The starting design was a 114-residue nanobody directed at the hydrogenase-1 operon protein HyaE from Insolitispirillum peregrinum.

Target sequence: MSVHLDRLQTLGATRLNAATVADFLTAPDCLILVPGNPTRVREANDAAVIFPDLVQAVQAATGRSLAVGFLPSEDETEALRAELGVLAYPCVIAWRNGAFAGVVAHLRPWSEYVSETTALFPAVAA

Starting nanobody: QVQLVETGGGLVQPGGSLRLSCTASGFTLSTGVSTWYRQAPGKQRELVAVILTGLGLTNYTDSVRGRFTISRDNTKNMVYLQMNSLKPEDTAVYYCNVGAAESWGQGTQVTVSS

Predicted complex (target, then binder):
Amino acid sequence: MSVHLDRLQTLGATRLNAATVADFLTAPDCLILVPGNPTRVREANDAAVIFPDLVQAVQAATGRSLAVGFLPSEDETEALRAELGVLAYPCVIAWRNGAFAGVVAHLRPWSEYVSETTALFPAVAA
Amino acid sequence: QVQLVETGGGLVQPGGSLRLSCTASGFTLSTGVSTWYRQAPGKQRELVAVILTGLGLTNYTDSVRGRFTISRDNTKNMVYLQMNSLKPEDTAVYYCNVGAAESWGQGTQVTVSS
């Protein structure tokens, strides 16, 4: 798990914790990966591996630039996951302009994953 | 269904202060993210301040940092925005949002003019 999350951080995703979350949520369009603990969540590593591709596809489909972050599944983020309403693992959650915009719970077939996540960010008008 | 009521707006002189209140019904503020926004005529609604109500973590847009303070009282199910050192560019209708709300409240007008 940590190698995949370290990769996300290297690619520019924000590691969310008490020090970063309030600043992160001020961005206009946020997508947050919550992979879960890979010892208990079979799909956690796969969710982390595919997340950069999901972000690219959603940005292409919506014309939006997303602020991208992840919540590690550690004791220090348990209260934070509760604040953000996390109920399932893995999931991606959308925050738009400081408000909850939706969730896609569990891994999905690729086209479904892209379309359901895209629906959380209405396309920018031409 | 969550219902939001914003109060506390008014007309003030530059440099003045106002305290806005957000009351939510049908939703408990003990955890979750609450946000104040504002919208001036002809402009997009912009985020002003955010608070994670359980943890008490806050942030602000740069234009209000140091002048505005977001806070909450979870026992009263209320979120506040203390606005100090008000400027004409703070003139707007102010709205709150609490995580589960699907629609905006009426907002409260703040007008800063001499």

Residues are numbered sequentially along each chain, not by an antibody scheme. All structures and outcomes were computed rather than measured, with each change judged by how a predictive model rated the interface.

The nanobody sat across two target helices and a nearby loop. Its CDR2 lay along the helices, with L52 against target V21 and E83, L55 against A79, L80 and E83, and N59 hydrogen-bonded to D23. The backbones of binder G32, T53, G54 and L55 hydrogen-bonded to target E83. Binder V33 rested on target L25 and W95, while binder T35 and Y37 bonded to the backbones of target G98 and N97, respectively.

Each round changed the template, the best design up to that point.

## Round 1: L57P, N59S

With L57P and N59S in CDR2, predicted affinity increased sharply. Leucine had packed against target A18, whereas proline only grazed A18 and A22. Serine kept the hydrogen bond to target D23 but gave up T26, and binder L52 gained contact with A22. Smaller side chains may have let the loop settle against the helix. The pair became part of the template.

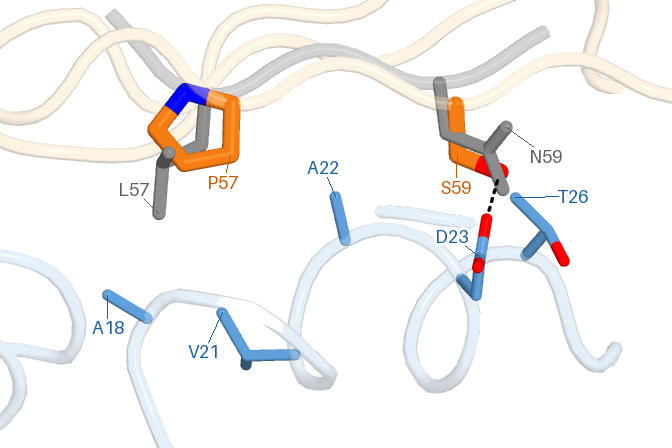
L57P and N59S beside target A18, A22, D23 and T26, with old side chains gray, new ones orange and target residues blue. Throughout, dashed lines are the polar contacts of just the one model drawn; the text goes by what most predictions agree on, which may be fewer bonds.

## Round 2: G54Q, T58R

The G54Q, T58R variant scored far below the template. Position 54 lost its backbone bond to target E83, and R58, like the threonine, hardly reached the target. Binder G32 and L55 also lost contacts with E83, suggesting a loosened grip on that glutamate. Neither change was kept.

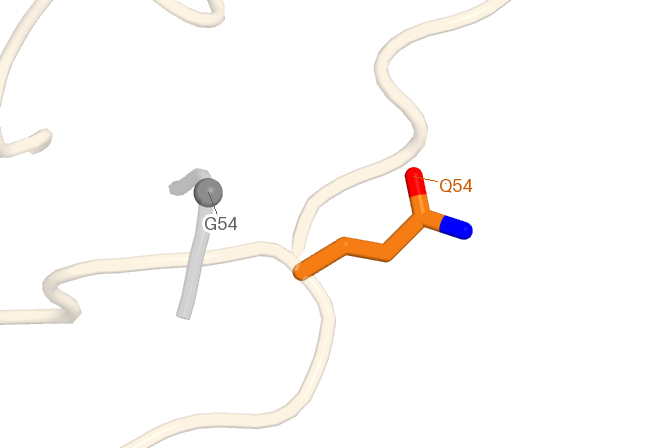
G54Q, with the old binder laid onto the new pose and no target residue near enough to draw.

## Round 3: T31S, T35S, G54S, L55G

Together, T31S, T35S, G54S and L55G were predicted to impair binding severely. No reliable complex emerged, so only the old contacts offered clues. Glycine removed the side chain that had covered target A79 and L80, and the changes at 35 and 54 affected hydrogen-bonding positions.

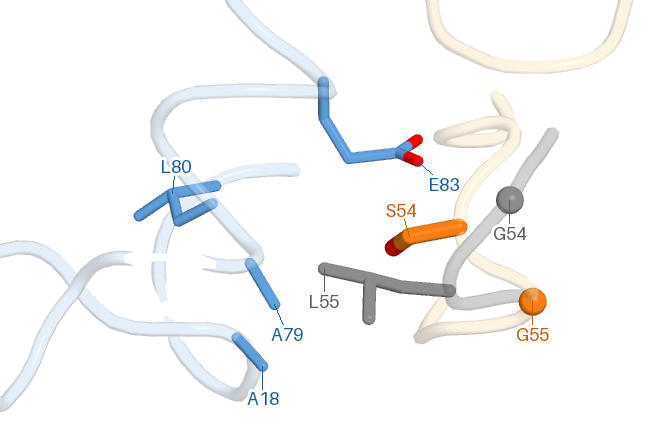
L55G and G54S laid onto the earlier pose, near target A79, L80 and E83.

## Round 4: S30K, T31H, G32Y, L55F

After S30K, T31H, G32Y and L55F, computed binding went down steeply, and the nanobody's placement became uncertain. Binder G32 and L55 had both offered their backbones to target E83, and aromatic rings there may have crowded it. The template stood.

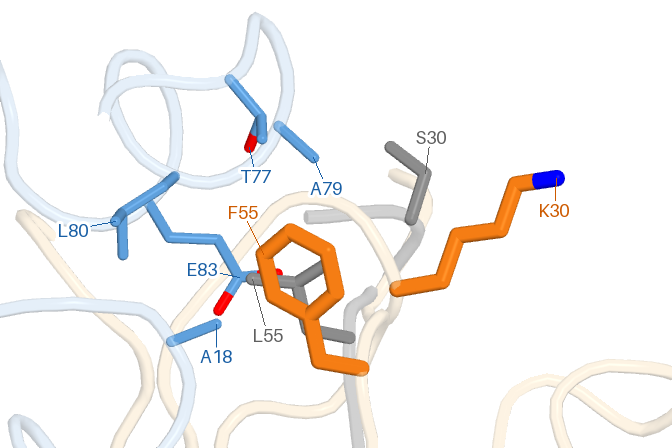
L55F and S30K, shown with target A79, L80 and E83.

## Round 5: G54D, G99F

Pairing G54D with G99F greatly decreased predicted affinity. In CDR3, F99 found new packing against target G85, W95 and F100. However, D54 lost the bond to target E83, perhaps through repulsion between the acids, while binder L52 left E83 and L55 left A79 and L80. The added aromatic contact apparently could not compensate.

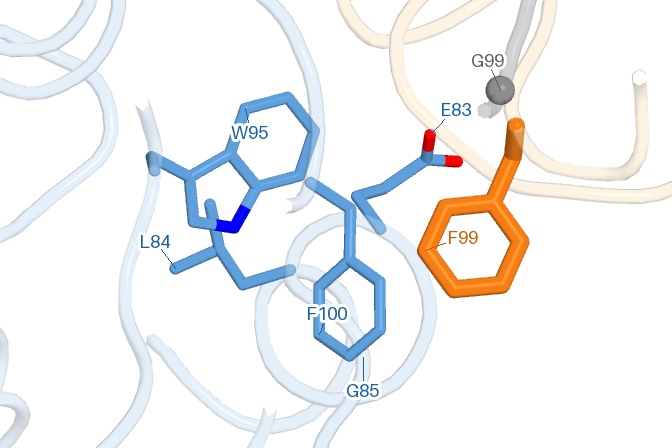
G99F among target G85, W95 and F100.

## Round 6: V50H, P57Q

V50H with P57Q scored far below the template and gave no trustworthy pose. Binder V50 had packed on target A22, with P57 at that residue's edge. Larger, polar side chains may have fitted poorly against this small hydrophobic spot.

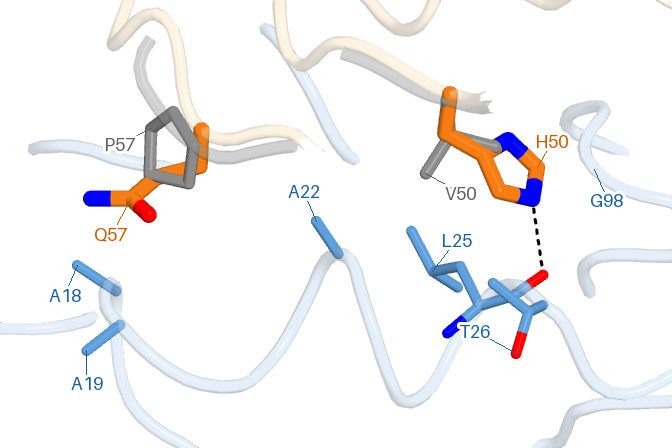
V50H and P57Q near target A18, A22 and L25.

## Round 7: G54Q, L55S, G99Q, E102N

The combination of G54Q, L55S, G99Q and E102N was predicted to improve binding. Q54 kept the backbone bond to target E83 and packed against it. S55 traded leucine's packing for a side-chain bond to E83, a natural pairing of hydroxyl and carboxylate. Binder Q99 bonded to E83's backbone and lay on W95, where glycine had made no lasting contact.

Binder G32 lost its bond to E83, and position 102 stayed off the target. All four changes were carried forward. G54Q had also appeared in round 2, so its effect may have depended on its companions.

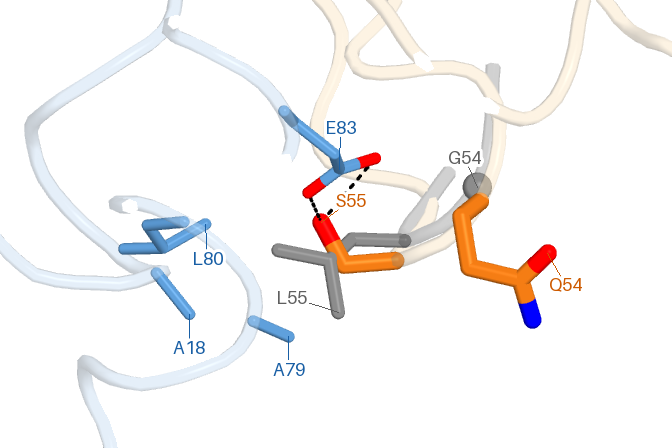
L55S and G54Q beside target A79, L80 and E83.

## Round 8: T31L, S34A, S55L

T31L, S34A and S55L left computed binding essentially unchanged. Neither L31 nor A34 held a target contact. L55 regained target A79 and L80 but lacked serine's side-chain bond to E83. Binder Q99 shifted its bond from the backbone of target E83 to L84, and Y37 gained one to target A99. These exchanges seemed to balance, and the template was retained.

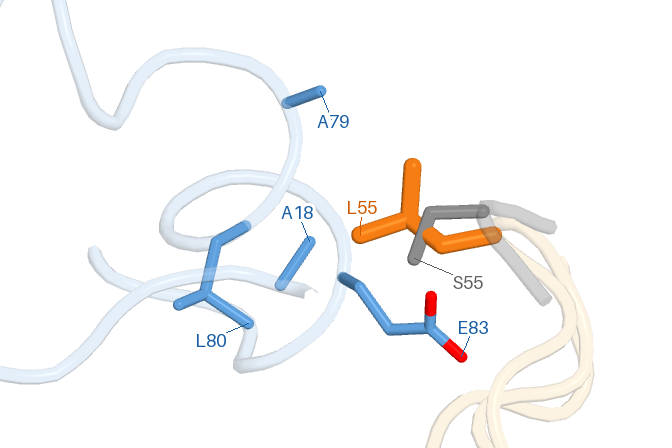
S55L facing target A79, L80 and E83.

## Round 9: V33T, V50A, T53S, Q99M

With V33T, V50A, T53S and Q99M, predicted affinity fell a long way, and no dependable pose remained. Threonine put a hydroxyl where valine had met target L25 and W95, alanine offered less to A22, and methionine lacked the amide that could bond to E83's backbone. Any of these might have contributed.

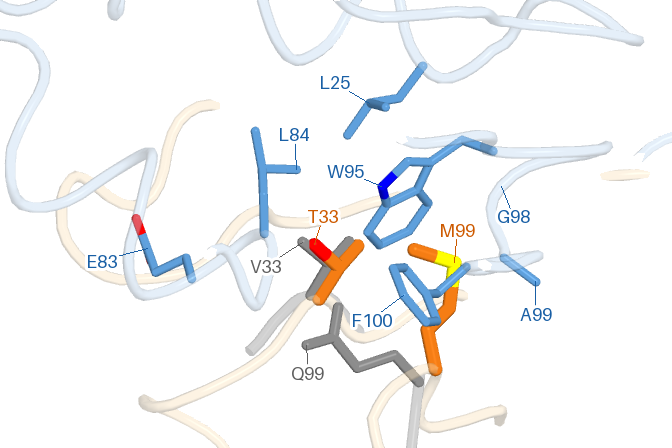
Q99M and V33T laid onto the earlier pose, near target L25, E83 and W95.

## Round 10: T31L, S34A, T58R

The variant carrying T31L, S34A and T58R scored above the template and replaced it. L31 and A34 made no persistent target contact, and R58 merely brushed target A22, so the contacts did not explain the gain. Compared with round 8, this design kept S55 and added R58, which left the credit unresolved.

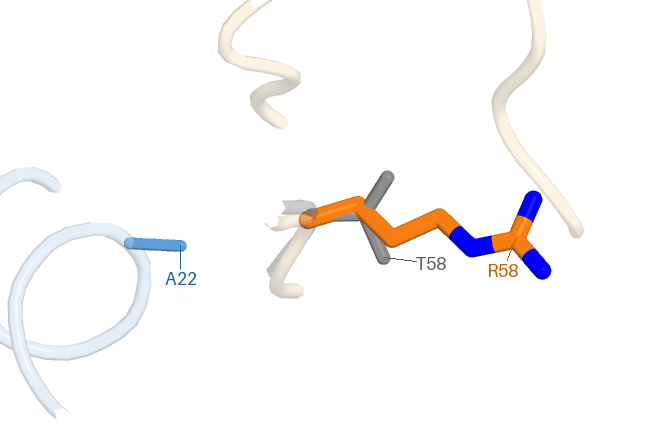
T58R next to target A22.

## Round 11: Q54E, S55R

Q54E and S55R sent computed binding sharply down, with no credible pose. Both original residues had held target E83. Glutamate would bring a like charge beside it, and arginine, though complementary in charge, may have been too long for serine's place.

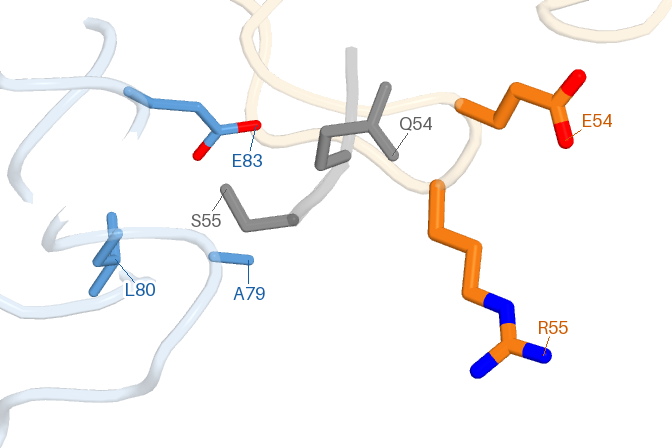
S55R and Q54E laid onto the earlier pose, beside target L80 and E83.

## Round 12: P57L, S59N, Q99G

Restoring starting residues through P57L, S59N and Q99G was predicted to impair binding greatly, and the pose became unreliable. This removed proline's packing on target A18 and V21, along with glutamine's hold on E83 and W95. The later changes may have come to depend on these residues.

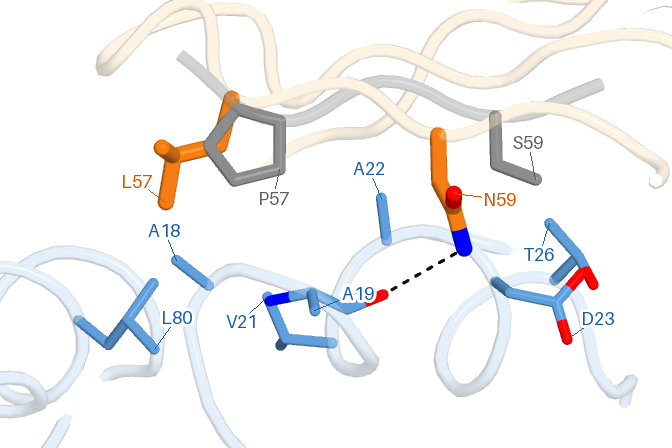
P57L and S59N along target A18, V21, A22 and D23.

## Round 13: L52E, S55N, R58S, S59P

L52E, S55N, R58S and S59P scored far below the template, without a convincing complex. Binder L52 had sat on target V21, A22 and E83, an unwelcoming place for an acid. Proline also lacked the hydroxyl that S59 had offered to target D23.

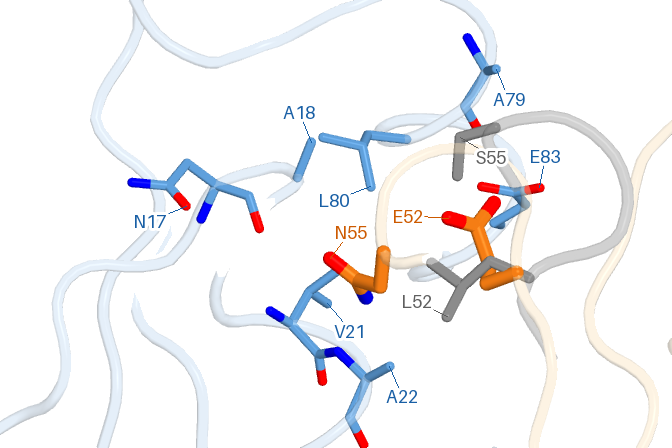
L52E and S55N laid onto the earlier pose, near target V21, A22, L80 and E83.

## Round 14: T35S, T53A, S59L

Predicted affinity decreased steeply with T35S, T53A and S59L, and the binder could not be placed confidently. Leucine's side chain could not replace serine's bond to target D23. The other changes trimmed residues that had bonded to target G98 and E83, although T53 had done so through its backbone.

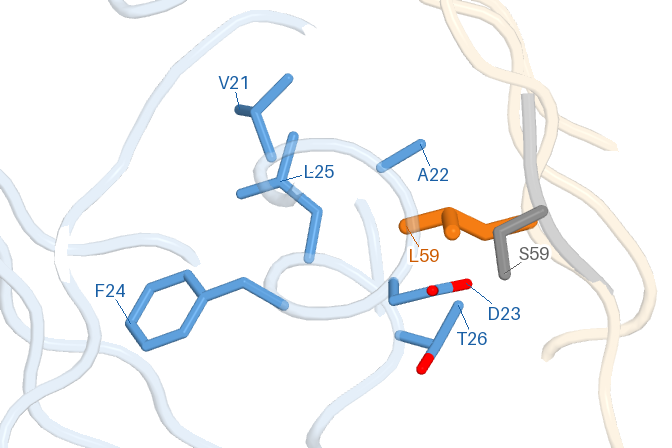
S59L laid onto the earlier pose, beside target A22, D23 and T26.

## Round 15: V33T, T35D, P57A

Under V33T, T35D and P57A, computed binding dropped far and no firm pose was found. Binder T35 had bonded to target G98's backbone, and aspartate could not donate such a bond if that was threonine's role. The other changes may have weakened packing on target W95, A18 and V21.

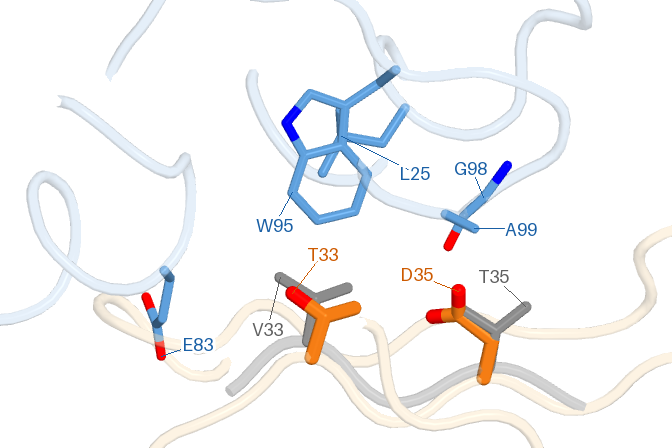
V33T and T35D laid onto the earlier pose, near target W95 and G98.

## Round 16: L52Y, S55E, S59I

L52Y, S55E and S59I were predicted to weaken binding markedly, leaving the pose in doubt. Tyrosine may have overfilled the space by target V21 and A22. The other changes replaced the hydroxyls bonded to target E83 and D23 with an acid and a hydrocarbon.

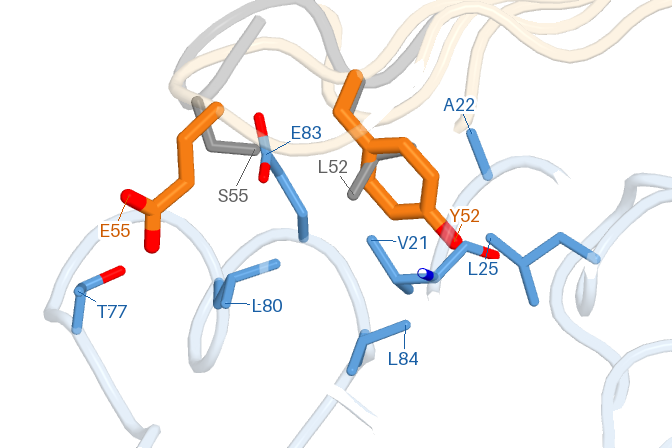
L52Y and S55E laid onto the earlier pose, near target V21, A22, L80 and E83.

## Round 17: S55H, S59G, N97K

S55H, S59G and N97K together scored far below the template and yielded no reliable pose. Both serines bonded to target acids were again gone, a plausible cause. Binder N97 had only skimmed target A99, so lysine's part was unclear.

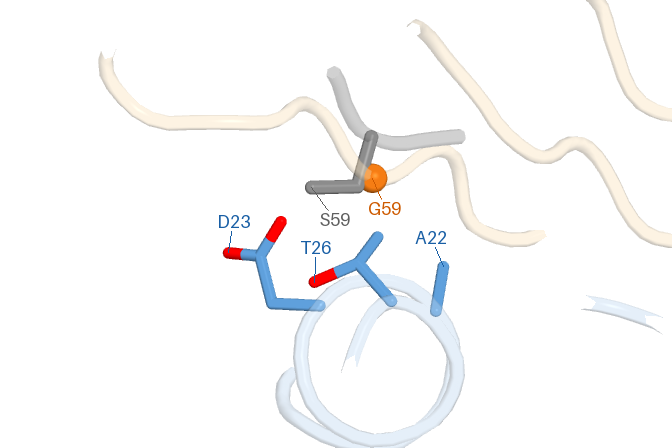
S59G beside target A22, D23 and T26.

## The design and its target

The best design came from round 10. It scored far above the start, with a confidently predicted interface, and carried T31L, S34A, G54Q, L55S, L57P, T58R, N59S, G99Q and E102N.

Final nanobody: QVQLVETGGGLVQPGGSLRLSCTASGFTLSLGVATWYRQAPGKQRELVAVILTQSGPRSYTDSVRGRFTISRDNTKNMVYLQMNSLKPEDTAVYYCNVQAANSWGQGTQVTVSS

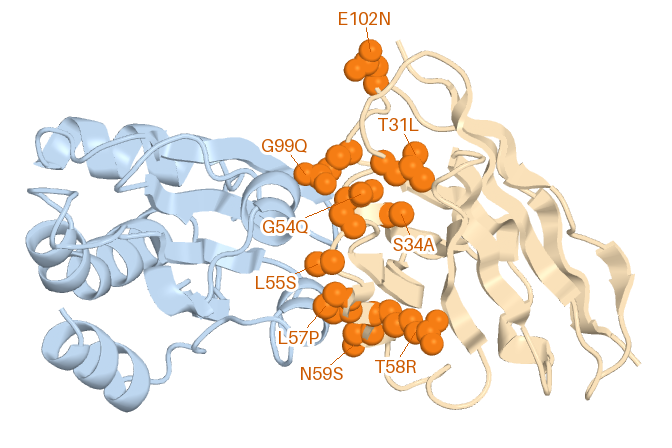
The final complex, with the target pale blue, the binder pale orange and side chains that differ from the start as orange spheres.

The predictions favored a binder organized around target E83, with backbone bonds from binder positions 53 to 55 and a glutamine at 99 reaching E83's backbone and W95. Serine suited position 55, though leucine was also tolerated. At the other helix, they favored compact residues: binder V50, L52 and P57 over target A18, V21 and A22, and S59 bonded to D23. Binder V33 supplied hydrophobic contact with target W95, while T35 and Y37 offered hydroxyls to the backbone of the target's N97–G98 loop.

Because changes always came in groups, these preferences remain inferences. The predictions argued against acids near target E83, aromatic rings at binder 32, 52 or 55, added polarity at 33 or 50, and giving up the small hydrogen-bonding side chain at 59.